The starting design is an antibody Fv directed at human lysosomal thioesterase PPT2, modelled with loops from both VH and VL spread over a largely hydrophobic patch with charged edges. Every structure and binding outcome described here comes from computational prediction, not measurement.

Target sequence: SYKPVIVVHGLFDSSYSFRHLLEYINETHPGTVVTVLDLFDGRESLRPLWEQVQGFREAVVPIMAKAPQGVHLICYSQGGLVCRALLSVMDDHNVDSFISLSSPQMGQYGDTDYLKWLFPTSMRSNLYRICYSPWGQEFSICNYWHDPHHDDLYLNASSFLALINGERDHPNATVWRKNFLRVGHLVLIGGPDDGVITPWQSSFFGFYDANETVLEMEEQLVYLRDSFGLKTLLARGAIVRCPMAGISHTAWHSNRTLYETCIEPWLS

Starting design: VH: QVQLVQSGAEVKKPGSSVKVSCKASGGTFSDYAISWVRQAPGQGLEYLGYIIPIFGTANYNEKFKGRVTITADKSTSTAYMELSSLRSEDTAVYYCARVDYTEFGSYGMDVWGQGTMVTVSS VL: DVVMTQSPLSLPVTLGQPASISCRSSQSLVYDDGNTYLNWFQQRPGQSPRRLIYKVSNRDSGVPDRFSGSGSGTDFTLKISRVEAEDVGVYYCMQGTHWPYTFGQGTKLEIK

A model of the two together, with the target as the first chain:
């Protein structure tokens, strides 16, 4: 039989968005128990990410306990950051495949859909003023906002991303790295036509330098220092990169070719 | 120059709800947060919550969660606070206040509305 | 919730004399960015609160230089070097570091 699959949704999302993914899993892996977590739906997805991590942790504990052989995580968009933090804080997780489906793993420096209506050209250059404040850090978007032109503010003010990436000192960093390294596979999915994740290479742990030139994962300081285990995972052959063009942000969980190519092989 | 103008005083019965408006003029509405603070007669100040209009959602003091709803309408530059299941101890002046993000390092409630008296009596 | 404790709660002062108001927090107000989000507000009788001081010691525009703020960590002070008749009112400290943001009880300044 197949390992259970746990699905974690993204910003402004709910469990219904994954109905097609559930169909694909049922067709290729019949009998697989799939749980799409129905927490922090819609506007509740703007709650601080550490609050979301705590809530999702409470939900996954009984599922993992019933499956001593292990589970898989499929985590979409903002949900991929929740899942990575979850894997860091749980010393007893039994996750085999962590499938990160177009997630802003190194951060976001681009407008969301609702920001585009208001300030499509200037908002990303000004959002740091909101986000790098106590008031802004109470919202999930600001927890992973990463302005490459204000990196000192990011490093000092980010209450989530700078910590789970090991970009700012934290007493638990060594334990978090150890816990994350218990994962069997890290499957990174994303692509250039996503339209929301900015830069799209954030889904592969790439990100902008100060000139907005994308540095790939292997060029990032967090990789070179092995801050949370990326270099170790890559050396083990545990990182799978699965880029796919032609898929918009809302279509990753409803594209059969993407599922068959990038997800299906990792659902043992 | 930013001004916050609130709706007028209200007298309500216990169990009902009240919705107070706060219209901002001057500046760009999406550049600030709008806070809601109340003051019972002869008492100090109590923070209810705030909204960042560009995110379209609010952060609530847990003490009031479930009874307070804070919203914003960007097209009219107006924030709203609705308090439901009113009790006599909710009698207070309700203020909105701006948190300005346009100056680096100058965060806080620098502009306040005139206040809205809400009286809850049977 | 962070408890903000002001002293004194009532402060009668002779015109032209200095006044000092203390504010203590139940935990450090230093935020991860190195800033301390401690504010002082003045509420004159019958009026809305007005911010005087932000981030411990920065005066708002239009606030007279006889008002000054100081302190660090958990202990903060608002000083008025020469009290004027227009300074009558209630003064509140407020912390903006830890959600939910909280106010002190208020200090009522009166002229003797």
């Amino acid at each position: 039989s197949y390992k259970p699959v746990i699905v974690v949704h993204g910003l402004f999302d709910s469990s219904y968005s994954f109905r097609h993914l559930l169909e694909y899993i049922n067709e290729t892996h019949p009998g697989t128990v799939v749980t799409v977590l129905d927490l922090f739906d819609g506007r509740e997805s703007l709650r601080p990410l550490w609050e979301q991590v705590q809530g999702f942790r409470e939900a996954v504990v009984p599922i993992m306990a019933k499956a001593p052989q292990g589970v898989h995580l499929i985590c979409y968009s903002q949900g991929g950051l929740v899942c990575r933090a979850l894997l860091s804080v749980m010393d007893d997780h039994n996750v085999d495949s962590f499938i990160s489906l177009s997630s802003p793993q190194m951060g976001q420096y681009g407008d969301t859909d609702y920001l585009k209506w208001l300030f499509p050209t200037s908002m990303r250059s000004n959002l740091y003023r909101i986000c790098y404040s106590p008031w802004g850090q109470e919202f999930s978007i600001c927890n992973y906002w990463h302005d490459p032109h204000h990196d000192d503010l990011y490093l000092n003010a980010s209450s989530f991303l700078a910590l789970i990436n090991g970009e700012r000192d934290h007493p638990n960093a060594t334990v978090w790295r150890k816990n994350f390294l218990r994962v069997g596979h890290l499957v990174l999915i994303g692509g250039p036509d996503d339209g929301v994740i900015t830069p799209w290479q954030s889904s592969f742990f790439g990100f902008y330098d100060a000139n907005e030139t994308v540095l790939e994962m292997e060029e990032q300081l967090v990789y070179l220092r092995d801050s949370f285990g990326l270099k170790t995972l890559l050396a083990r052959g545990a990182i799978v990169r699965c880029p796919m063009a032609g898929i918009s942000h809302t279509a990753w969980h409803s594209n059969r070719t993407l599922y068959e190519t990038c997800i299906e092989p990792w659902l043992s | 120059q930013v001004q916050l103008v609130q709706s007028g005083a209200e007298v309500k019965k216990p169990g009902s709800s009240v919705k107070v408006s706060c219209k901002a003029s001057g500046g760009t509405f999406s550049d600030y947060a709008i806070s809601w603070v109340r003051q019972a007669p002869g008492q100090g100040l109590e923070y209810l919550g705030y909204i960042i209009p560009i995110f379209g959602t609010a952060n609530y003091n847990e003490k009031f969660k479930g009874r307070v709803t804070i919203t914003a309408d960007k097209s009219t530059s107006t924030a709203y606070m609705e308090l439901s299941s009113l009790r006599s101890e909710d009698t207070a002046v309700y203020y909105c206040a701006r948190v300005d993000y346009t100056e680096f390092g100058s965060y806080g409630m620098d502009v306040w509305g005139q206040g809205t008296m809400v009286t809850v009596s049977s | 919730d962070v408890v903000m404790t002001q002293s004194p709660l009532s402060l009668p002062v002779t015109l032209g004399q200095p006044a000092s108001i203390s504010c203590r927090s139940s935990q450090s107000l230093v935020y991860d960015d190195g800033n301390t989000y401690l504010n002082w507000f003045q509420q004159r009788p019958g009026q809305s609160p007005r911010r005087l001081i932000y981030k411990v010691s920065n005066r708002d525009s239009g606030v007279p230089d006889r008002f000054s703020g100081s302190g660090s960590g958990t202990d903060f002070t608002l000083k008025i070097s020469r009290v004027e008749a227009e300074d009558v009112g209630v003064y509140y400290c407020m912390q903006g570091t830890h959600w939910p943001y909280t106010f002190g009880q208020g200090t009522k300044l009166e002229i003797k």

Numbering runs sequentially along each chain. Binder residues are labelled VH or VL, and unlabelled residues belong to the target. Initially, VH I52 and VH F55 cover I130 and F139, side chains from both chains surround W135, and VL Y31 and VL Y37 lie against P134. Each design is built on and compared with the best so far, called the reference.

Swap in T to K at position 57 and A to W at position 58 of VH, with Y to W at position 101 of VL, and the Fv ends up a far weaker predicted binder. In the reference, VH T57 rests on L46 and F139, VH A58 grazes the target, and VL Y101 meets W135. The edited Fv cannot be placed reliably. Crowding by the larger side chains is plausible, but no single edit can be blamed, and none is kept.

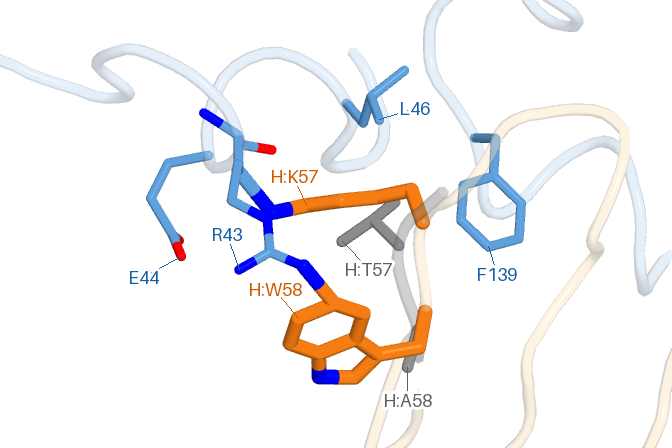
VH T to K at position 57 and A to W at position 58 near R43, L46 and F139, with old side chains gray, new ones orange and target residues blue. Only one of the repeated predictions is pictured each time, with dashes for its possible hydrogen bonds; the text counts only contacts that most of the models share.

The binder is altered by E to T at position 103 of VH, with D to K at position 32 and Y to F at position 37 of VL. Its predicted grip tightens greatly, and this design becomes the reference. VL D32 formed a salt bridge with R168, whereas VL K32 lies along A157 and S159 despite the nearby positive charge. VL F37 keeps P134 but leaves W135, and VH position 103 has no steady contact in either form. The new packing may outweigh the lost ion pair, although the edits are not separated.

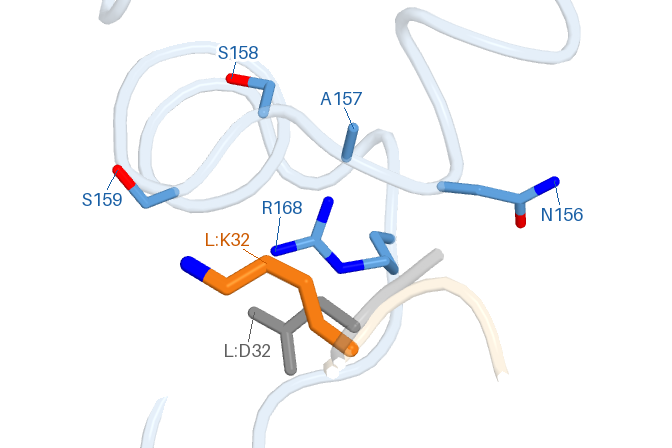
VL D to K at position 32, beside A157, S159 and R168.

Introducing Y to L at position 101 of VH and F to Y at position 37 of VL leaves predicted affinity about the same. VH L101 retains I130 but loses the ring's contacts with R129 and W135, while either VL ring touches P134. Unless the edits offset each other, the hydroxyl at VL position 37 seems unimportant. The reference stands.

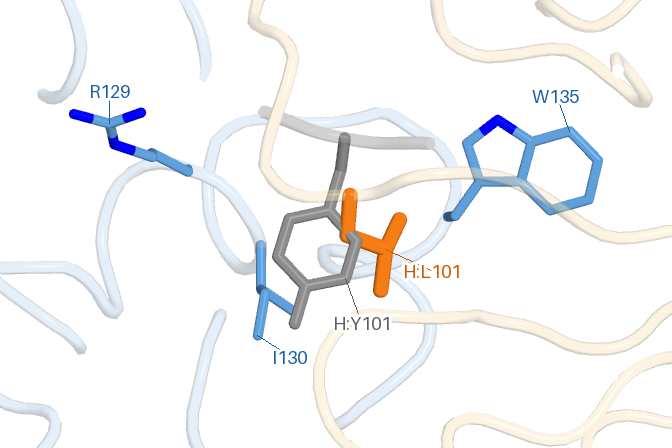
VH Y to L at position 101, with R129, I130 and W135.

The binder with F to Y at position 104 of VH and Y to W at position 31 of VL is a far stronger predicted hit, and both edits are carried forward. VH F104 touched only L153; the tyrosine also reaches Y128, R129 and Y132. VL W31 keeps the contacts with S133 and P134 and adds Q137. Both new residues hydrogen-bond to the Y132 backbone, suggesting that this stretch suits aromatic rings bearing a well-placed donor.

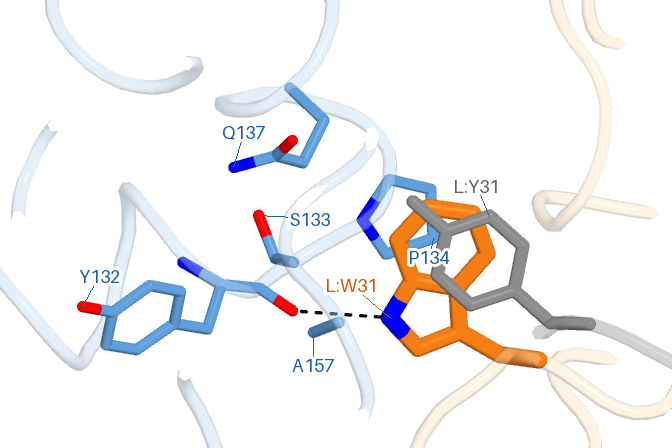
VL Y to W at position 31, among Y132, S133, P134 and Q137.

The G to E edit at position 56 of VH compromises predicted affinity and is dropped. Glutamate preserves glycine's backbone hydrogen bond to R43, adds a salt bridge to it and touches L118, so its own contacts do not explain the decline. Elsewhere, VH V99 loses W135 and VH Y104 loses R129. The loop may depend on a backbone shape that glycine adopts more easily.

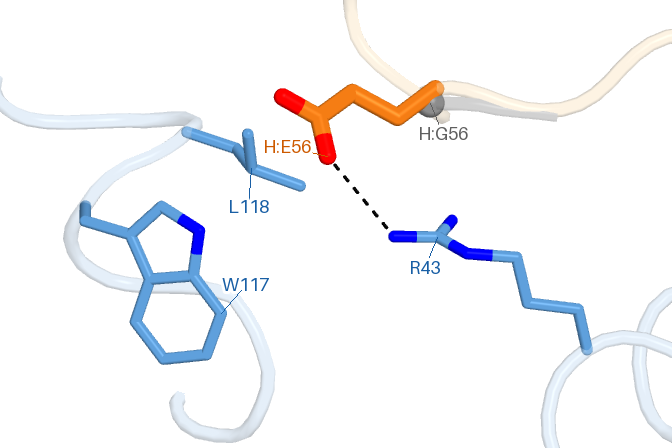
VH G to E at position 56, near R43, W117 and L118.

Taken alone, Y to F at position 101 of VH gives a design expected to bind about as tightly as the reference. The tyrosine touches only I130 in the current reference, while phenylalanine also meets R129, S133 and W135. Losses elsewhere, including VH I54 against F119, may balance this. The hydroxyl appears dispensable, but the reference is unchanged.

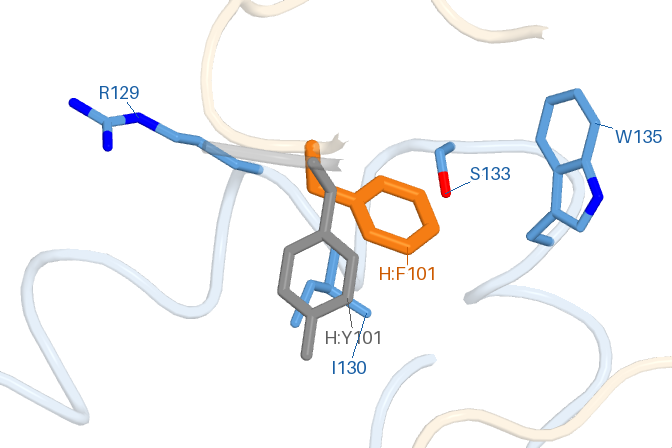
VH Y to F at position 101, with R129, I130, S133 and W135.

Swap in T to E at position 103 of VH and K to R at position 32 of VL, and the Fv ends up a weaker predicted binder. VH E103 only brushes Y128, where threonine had no steady contact. VL R32 lies against A157 and S159 without lysine's hydrogen bond to S159. VH Y104 also loses its bond to the Y132 backbone, perhaps because the adjacent glutamate disturbs the loop. The pair is not adopted.

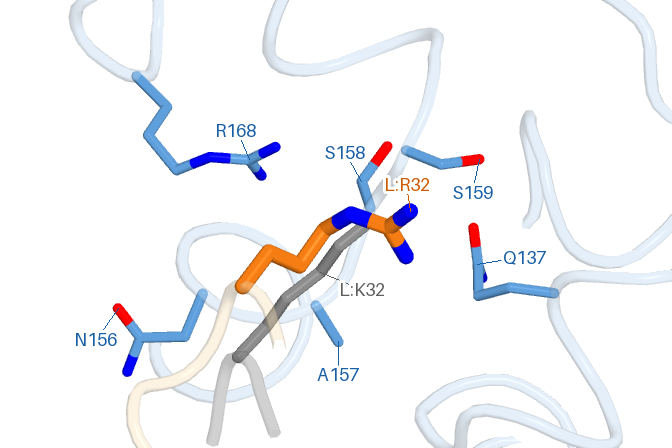
VL K to R at position 32, near A157, S159 and R168.

The binder is next altered by K to R at position 32 of VL alone. Its modelled grip stays about as it was, and the reference is retained. Arginine exchanges the hydrogen bond to S159 for one to the A157 backbone and reaches N156, still close to R168. This points to VH E103 as the liability in the preceding design, at least alongside VL R32.

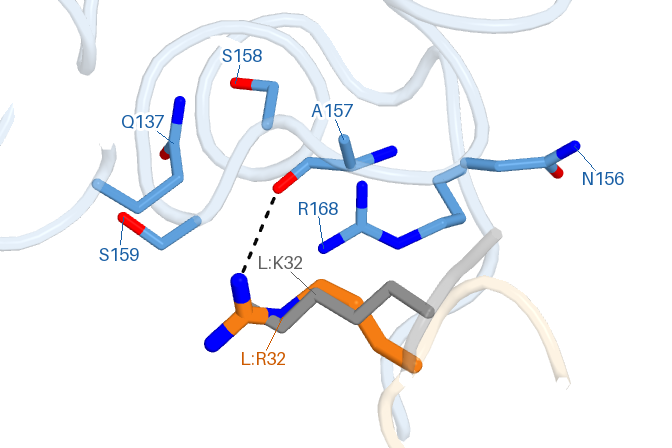
VL K to R at position 32, with N156, A157, S159 and R168.

Introducing Y to F at position 101 of VH together with K to R at position 32 of VL slightly raises predicted affinity, making this the reference. VH F101 extends from I130 to R129 and W135, and VL R32 again bonds to the A157 backbone. VL W31 trades its hydrogen bond to Y132 for packing against Y132 and A157. Each edit was neutral alone, so small benefits may be adding up.

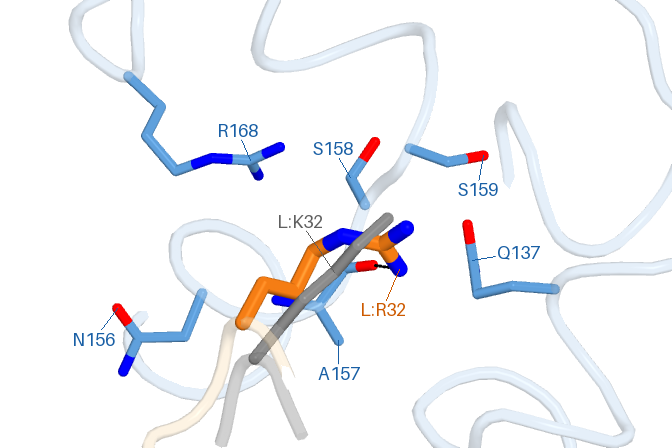
VL K to R at position 32, beside Q137, N156, A157 and S159.

The binder with T to A at position 57 and T to E at position 103 of VH, plus Y to R at position 101 of VL, is predicted to be a comparable hit. VH A57 still touches L46 and F139, and VH E103 merely grazes R129. VL R101 gives up tyrosine's hydrogen bonds to the backbone of P134 and W135, but stays against W135 and forms a salt bridge with E138. A gain there could be masked by the other edits. The reference does not change.

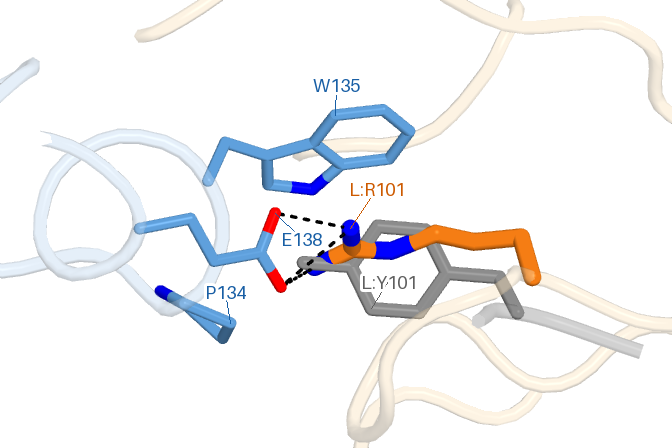
VL Y to R at position 101, with P134, W135 and E138.

The combination of I to L at position 52 and T to I at position 57 of VH with W to R at position 99 of VL severely compromises predicted affinity and is discarded. VH L52 keeps I130 and F139, and VH I57 adds R43, but VH F55 slips off I130. VL W99 rested against E138; arginine pairs with that glutamate but also approaches the positive R47. Repulsion, loss of the indole ring or altered hydrophobic fit could each contribute.

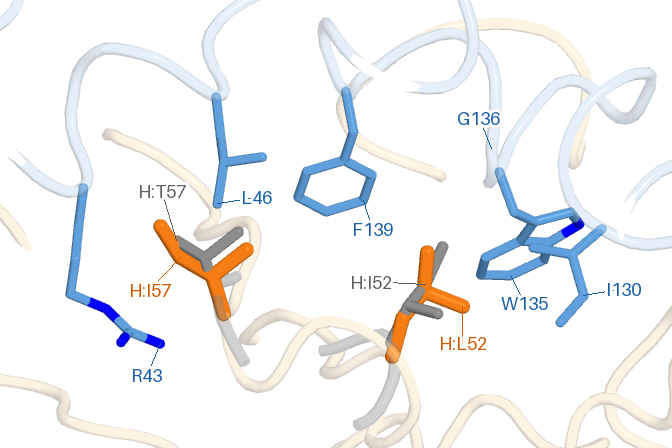
VH I to L at position 52 and T to I at position 57, near R43, L46, I130 and F139.

On its own, G to P at position 108 of VH is expected to bind about as tightly as the reference, which stays in place. Glycine scarcely reached W135, whereas the proline ring sits against it. The loop apparently tolerates the more rigid residue, though the added contact brings no clear benefit.

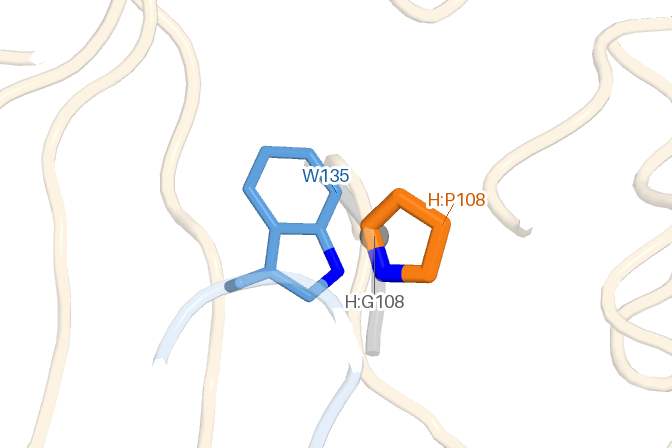
VH G to P at position 108, next to W135.

Swap in G to Y at position 27 and G to P at position 108 of VH, with Y to R at position 101 of VL, and the Fv ends up a stronger predicted binder and the new reference. VH P108 and VL R101 both lie against W135. The arginine again replaces backbone hydrogen bonds with a salt bridge to E138, which also gains a hydrogen bond from VH Y50. VH position 27 makes no steady contact before or after. Better packing and charge pairing may act together, but an indirect effect of VH Y27 cannot be excluded.

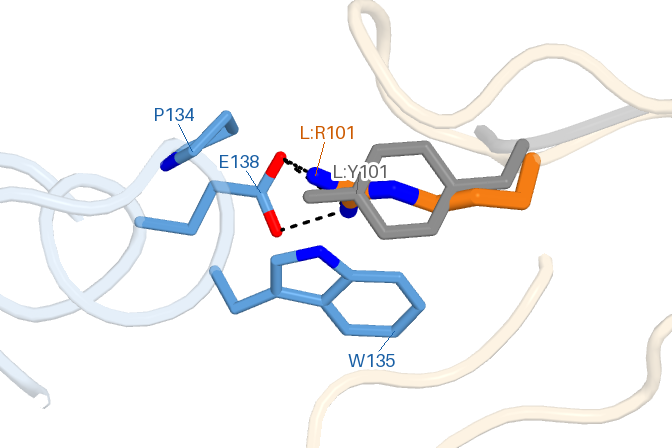
VL Y to R at position 101, beside P134, W135 and E138.

The binder is altered by T to M at position 57 of VH. Its predicted grip is essentially unchanged, and the edit is not kept. Methionine maintains the contacts with L46 and F139 and extends to R43, while VH F55 loses I141 and VH Y47 loses W135. Extra length here seems to offer no net advantage.

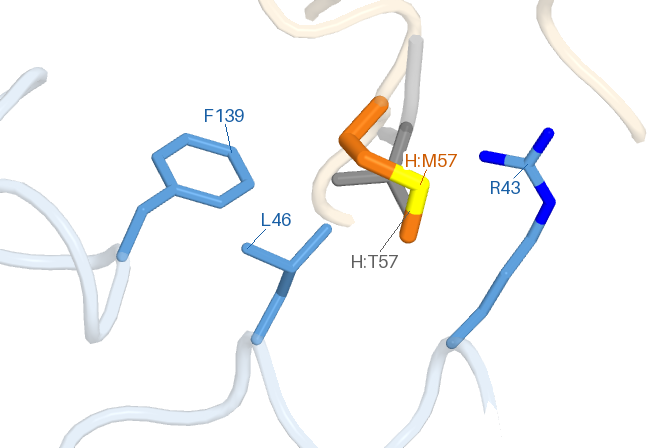
VH T to M at position 57, with R43, L46 and F139.

The best design overall carries VH Y27, F101, T103, Y104 and P108 with VL W31, R32, F37 and R101. It is predicted to bind far better than the starting design, through a confidently modelled interface.

Final design: VH: QVQLVQSGAEVKKPGSSVKVSCKASGYTFSDYAISWVRQAPGQGLEYLGYIIPIFGTANYNEKFKGRVTITADKSTSTAYMELSSLRSEDTAVYYCARVDFTTYGSYPMDVWGQGTMVTVSS VL: DVVMTQSPLSLPVTLGQPASISCRSSQSLVWRDGNTFLNWFQQRPGQSPRRLIYKVSNRDSGVPDRFSGSGSGTDFTLKISRVEAEDVGVYYCMQGTHWPRTFGQGTKLEIK

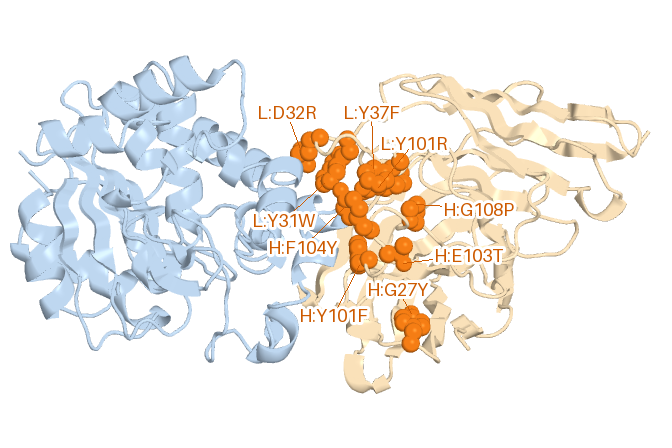
The final complex, with the target pale blue, the binder pale orange and side chains that differ from the start as orange spheres.

The predictions favor a binder that encloses W135 and covers I130 and F139 with hydrophobic side chains. VH Y47, Y50, V99, F101, Y107 and P108 surround the tryptophan, while VH I52, I54 and F55 cover the adjoining surface. Around this core, they favor a large aromatic at VL position 31 against Y132 through P134, lysine or arginine at VL position 32 along A157 and S159, and arginine at VL position 101 paired with E138. These preferences emerge from combined edits, so individual credit is uncertain, especially for VH Y27, T103 and Y104, which lack steady contacts in the final model.

VH position 57 appears to accept threonine, alanine or methionine, and VH position 101 tyrosine, phenylalanine or leucine. The predictions argue for keeping glycine over glutamate at VH position 56 and, less firmly, for avoiding glutamate at VH position 103. They also disfavor enlarging VH positions 57 and 58 together with VL position 101, and placing arginine at VL position 99 while reshaping VH positions 52 and 57. An added salt bridge is not by itself a reliable sign of better predicted binding to this surface.